User: The target is a carbon monoxide dehydrogenase from unclassified Acidobacteriota, possibly just one domain: MNLSGTYQLKIPRQQVWEALNDPEVLRQCTPGCKEMRPTGDDSYDVLMEVGVGSVKGRYTGKIQISDRVPGEQYKLAVTGKGSAGFVNAEGLIQLIEEGDETRIEYSGQAHVGGPVAGVGQRIMEGAAKFIVGQFFKGVEAAVLQAPEDSESGLA

The starting nanobody is: QVQLQESGGGLVQAGGSLRLSCAASGGTSGIFLMAWFRQAPGKAREFAAGILVIDDITDYEDSVKGRFTISRDNAKNTMYLQMNSLKPEDTAVYYCAAMRFLRNVAKGRPGFEEYWGKGTQVTVSS

Where do they meet?

Advisor: The site combines the target's largely hydrophobic stretch from G118 to G138 with loops around P31 and V52. Binder CDR1 and CDR2 cover V119 to F130, while CDR3 reaches P31, V52 and Q134. Numbering is sequential along each chain, without an antibody scheme. All structures and binding effects here are computed and would need experiments to confirm them.

User: What does L102Y in CDR3 do?

Advisor: Predicted binding is essentially unchanged. Neither leucine nor tyrosine keeps steady contact with the target, which probably explains the tolerance. Binder R109 gains a hydrogen bond to the backbone of target K34, without evident benefit. The starting design remains the parent.

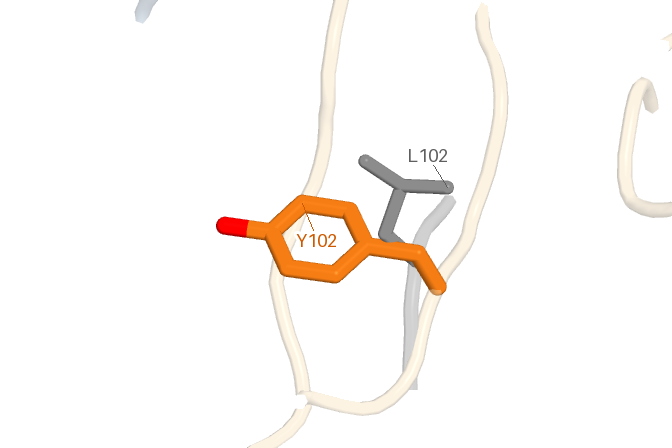
L102Y has no target residue near enough to draw; close-ups show old side chains in gray, new ones in orange and target residues in blue. The close-ups each come from a single predicted structure, whose polar contacts are dashed; a bond that most other predictions lack is treated as absent in the text.

User: And F101W next door?

Advisor: Predicted affinity falls sharply. Tryptophan packs against the same target residues as phenylalanine, P31, F130 and Q134, but the pose shifts. The larger ring may fit only by displacing the binder.

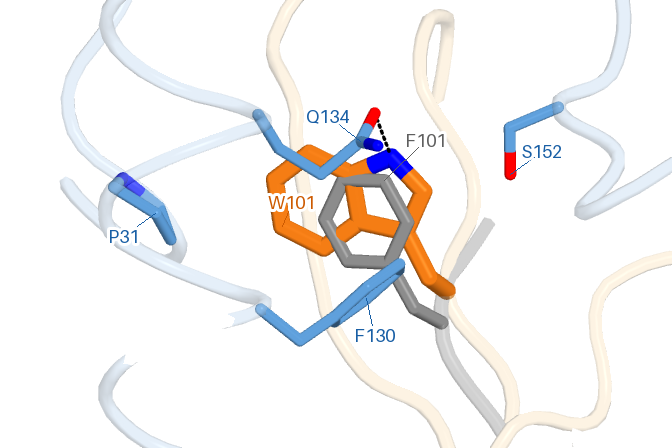
F101W with target P31, F130 and Q134.

User: What about R103F?

Advisor: This mutant comes out far behind in the prediction. The CDR3 arginine hydrogen-bonds to target Q134, despite lying against the similarly charged K137. Phenylalanine cannot make that bond, though with no reliable pose the cause is uncertain.

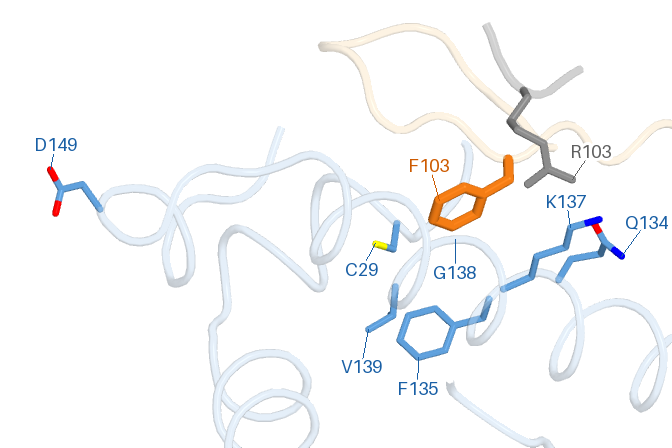
R103F with target Q134, K137 and G138.

User: How does T58Y/F101H fare?

Advisor: Predicted binding is weaker. In CDR2, Y58 keeps the hydrogen bond to target R122, which uses the binder's backbone. H101 retains target F130 but loses P31 and Q134, and the pose shifts, bringing binder F112 against F130 and E113 against target G51. Smaller, more polar histidine may fill this spot poorly, but the swaps aren't separated.

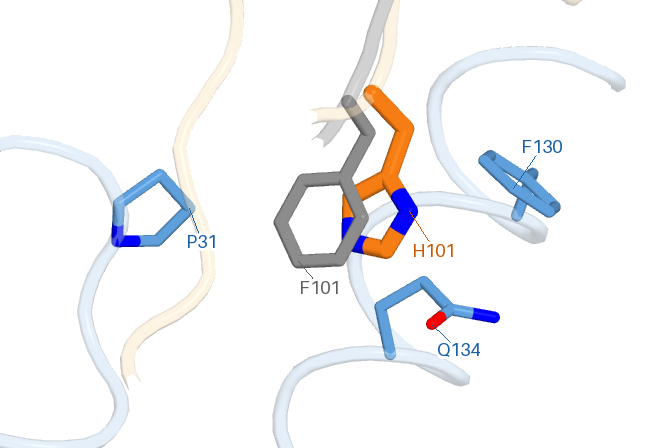
F101H with target P31, F130 and Q134.

User: What happens with E114L?

Advisor: Predicted affinity rises, and this mutant becomes the parent. The CDR3 glutamate has no steady target contact, and leucine only grazes target V52, so contacts explain little. Removing a charge beside a hydrophobic patch may help.

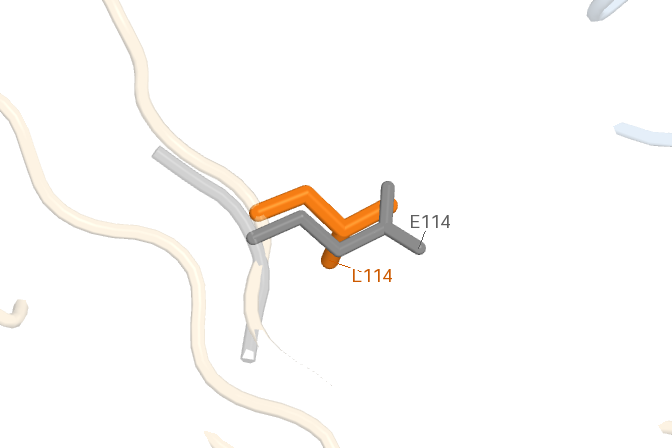
E114L, with no target residue close enough to draw.

User: And L33V/G50L on that parent?

Advisor: The predicted effect is strongly negative. In the parent, L33 of CDR1 rests on target I123, which G50 of CDR2 just brushes. The mutant has no dependable pose. Valine could leave a gap or leucine could crowd I123; this pair alone cannot tell us which.

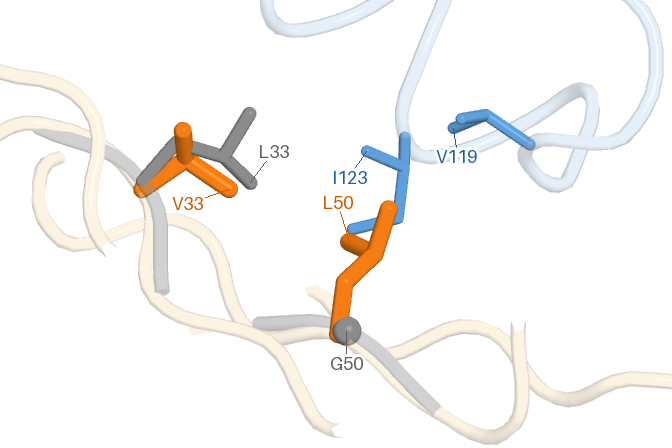
L33V/G50L laid onto the parent's pose, with target V119 and I123.

User: What does G50A do alone?

Advisor: It comes out behind in the prediction. Alanine packs against target I123, but binder D59 loses its packing on target G120 and its hydrogen bond to the Q121 backbone. Binder Y115 also leaves target V52. Even a methyl group seems to hinder close seating here.

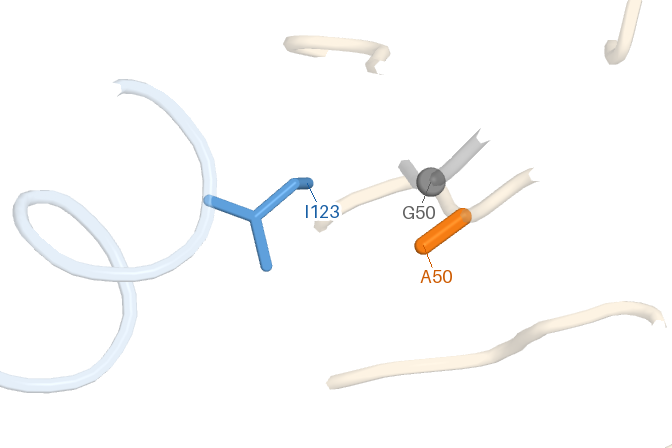
G50A with target I123.

User: How about I57V/F112I?

Advisor: Predicted binding is stronger, so both swaps join E114L in the parent. V57 in CDR2 still lies against target R122. I112 in CDR3 keeps phenylalanine's contacts with target P31 and I131, adds V50, and makes a backbone hydrogen bond with G51, as F112 does in the starting design.

Elsewhere, binder F32 gains target I131, while framework residues F47 and W116 reach target G120 and V55, respectively. A compact branched side chain at 112 may let the surfaces settle together, though either swap could be responsible.

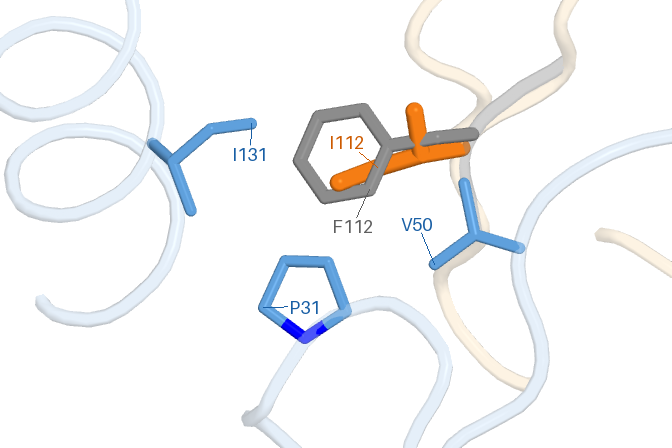
F112I with target P31, V50 and I131.

User: What is the result of F101T/I112H?

Advisor: Predicted affinity drops steeply, and no trustworthy pose emerges. The parent's F101 and I112 both contact target P31, and also cover F130 and I131, respectively. More polar replacements probably suit this hydrophobic surface badly, but their individual costs are unknown.

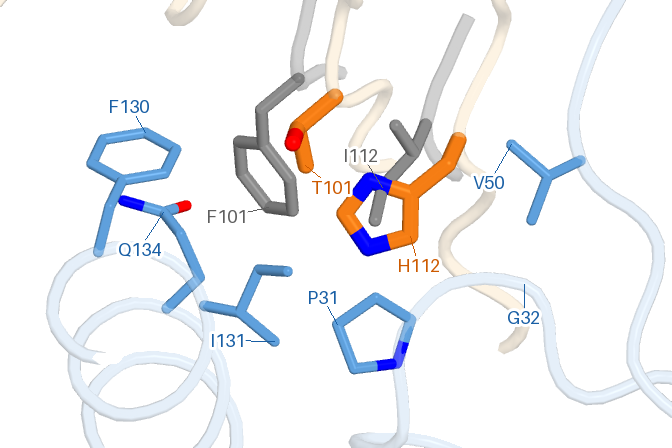
F101T/I112H with target P31, V50, F130 and I131.

User: And R103L?

Advisor: The predicted effect is negative. The parent's arginine hydrogen-bonds to both the side chain and backbone of target Q134. Leucine makes no lasting contact, and binder I112 loses target V50. As with phenylalanine, losing the hydrogen bonds appears to outweigh any relief from repulsion by target K137.

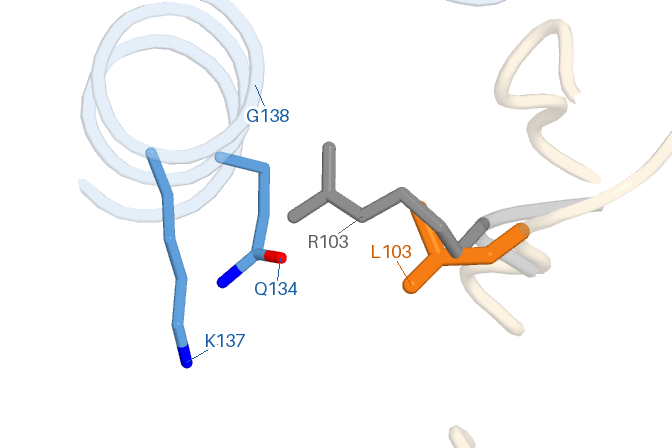
R103L with target Q134, K137 and G138.

User: What about M99G/R103L together?

Advisor: Predicted binding is much weaker than the parent's. L103 only skims target Q134 and G138, glycine loses methionine's light touch on target V50, and binder F32 loses target I131. Since R103L alone costs less, M99G seems to add harm, perhaps by loosening CDR3.

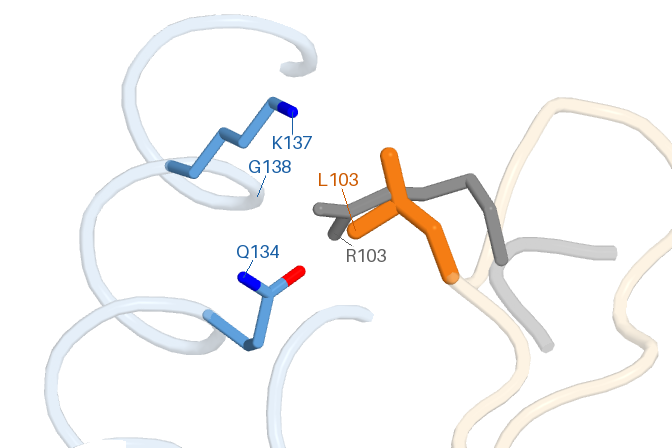
R103L in the M99G/R103L mutant, with target Q134, K137 and G138.

User: How does F101Y/E113D compare?

Advisor: It comes out behind the parent in the prediction. Tyrosine keeps target P31, F130 and Q134, while the shorter aspartate leaves target V52 and just grazes G51. Binder R103 loses its bond to the Q134 side chain, and binder I112 and W116 lose target V50 and V55. The added hydroxyl, the shorter reach or both may unsettle CDR3.

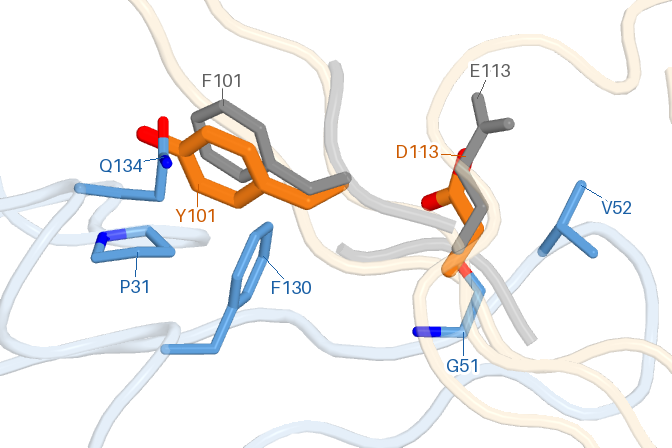
F101Y/E113D with target P31, G51, V52, F130 and Q134.

User: And L33Y/Y115M?

Advisor: Predicted affinity falls a long way. In the parent, L33 packs on target I123 and Y115 of CDR3 on target V52. Tyrosine might crowd the first spot, or methionine cover the second less well, but the mutant's pose is too uncertain to say.

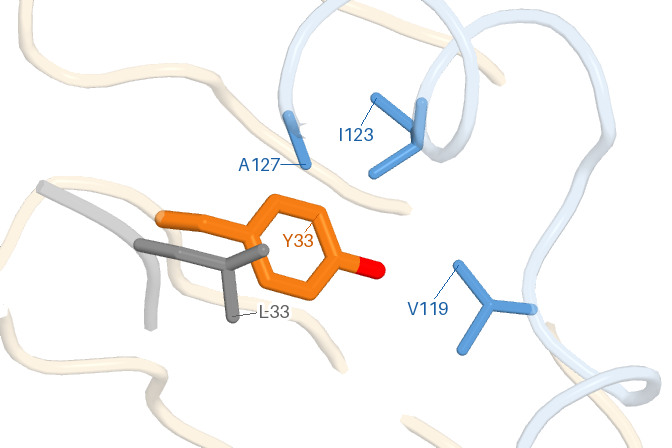
L33Y with target V119, I123 and A127.

User: What does F32L/D59Y do?

Advisor: The predicted effect is large and negative, with no reliable pose. Binder F32 in CDR1 normally covers target A127, F130 and I131. D59 in CDR2 sits against target G120, R122 and I123, accepting hydrogen bonds from the Q121 and R122 backbone. Aspartate suits such exposed backbone NH groups at a helix start, and bulky tyrosine is unlikely to copy that. Leucine also offers less surface, so either swap could contribute.

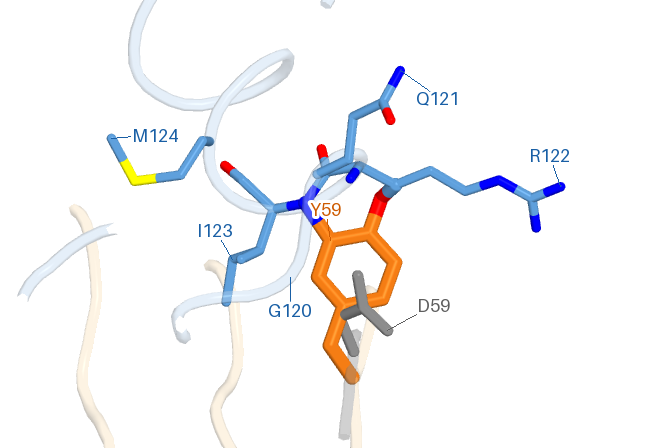
D59Y with target G120, Q121, R122 and I123.

User: And L33V by itself?

Advisor: Predicted affinity stays about level, and the parent is kept. Valine trades leucine's packing on target I123 for light contact with I123 and A127. That tolerance points toward G50L as the main problem in L33V/G50L, consistent with G50A, although the parent has since changed.

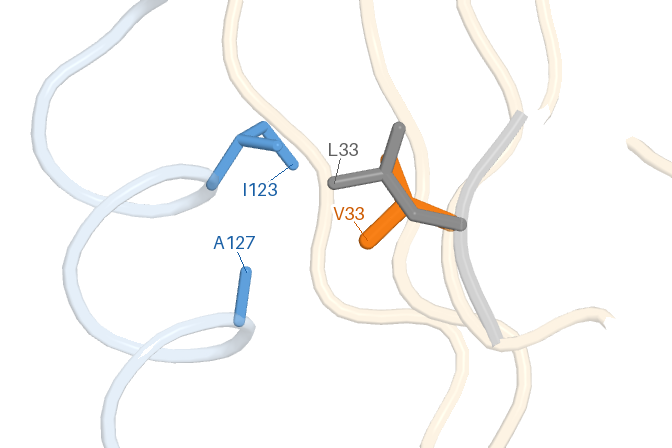
L33V with target I123 and A127.

User: Which design is best overall?

Advisor: I57V/F112I/E114L has a confidently modelled interface and much stronger predicted binding than the start. Its sequence is: QVQLQESGGGLVQAGGSLRLSCAASGGTSGIFLMAWFRQAPGKAREFAAGILVIDDVTDYEDSVKGRFTISRDNAKNTMYLQMNSLKPEDTAVYYCAAMRFLRNVAKGRPGIELYWGKGTQVTVSS

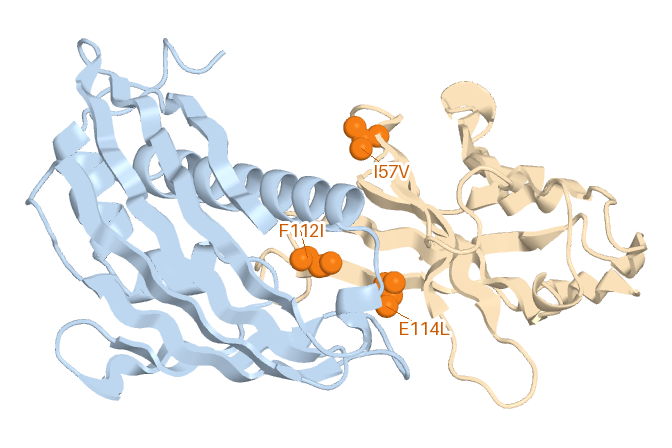
The final complex, with the target pale blue, the binder pale orange and side chains that differ from the start as orange spheres.

User: So what does this target want from a binder?

Advisor: The predictions favor hydrophobic coverage of target P31, V50, F130 and I131. Phenylalanine does best among the residues tried at binder 101, and the best design adds F32 and I112, with V57 against target R122. Leucine is preferred to glutamate at binder 114.

They also favor keeping the binder's polar anchors: R103 for target Q134, and D59 for the Q121 and R122 backbone, though D59 is never changed alone. Near target I123, binder 50 does best as glycine, while 33 accepts leucine or valine. Binder 102 tolerates tyrosine.

Avoid bulk at 50, tryptophan at 101 and hydrophobic replacements at 103. Paired swaps also argue, less directly, against polar residues at 101 and 112 and against removing M99.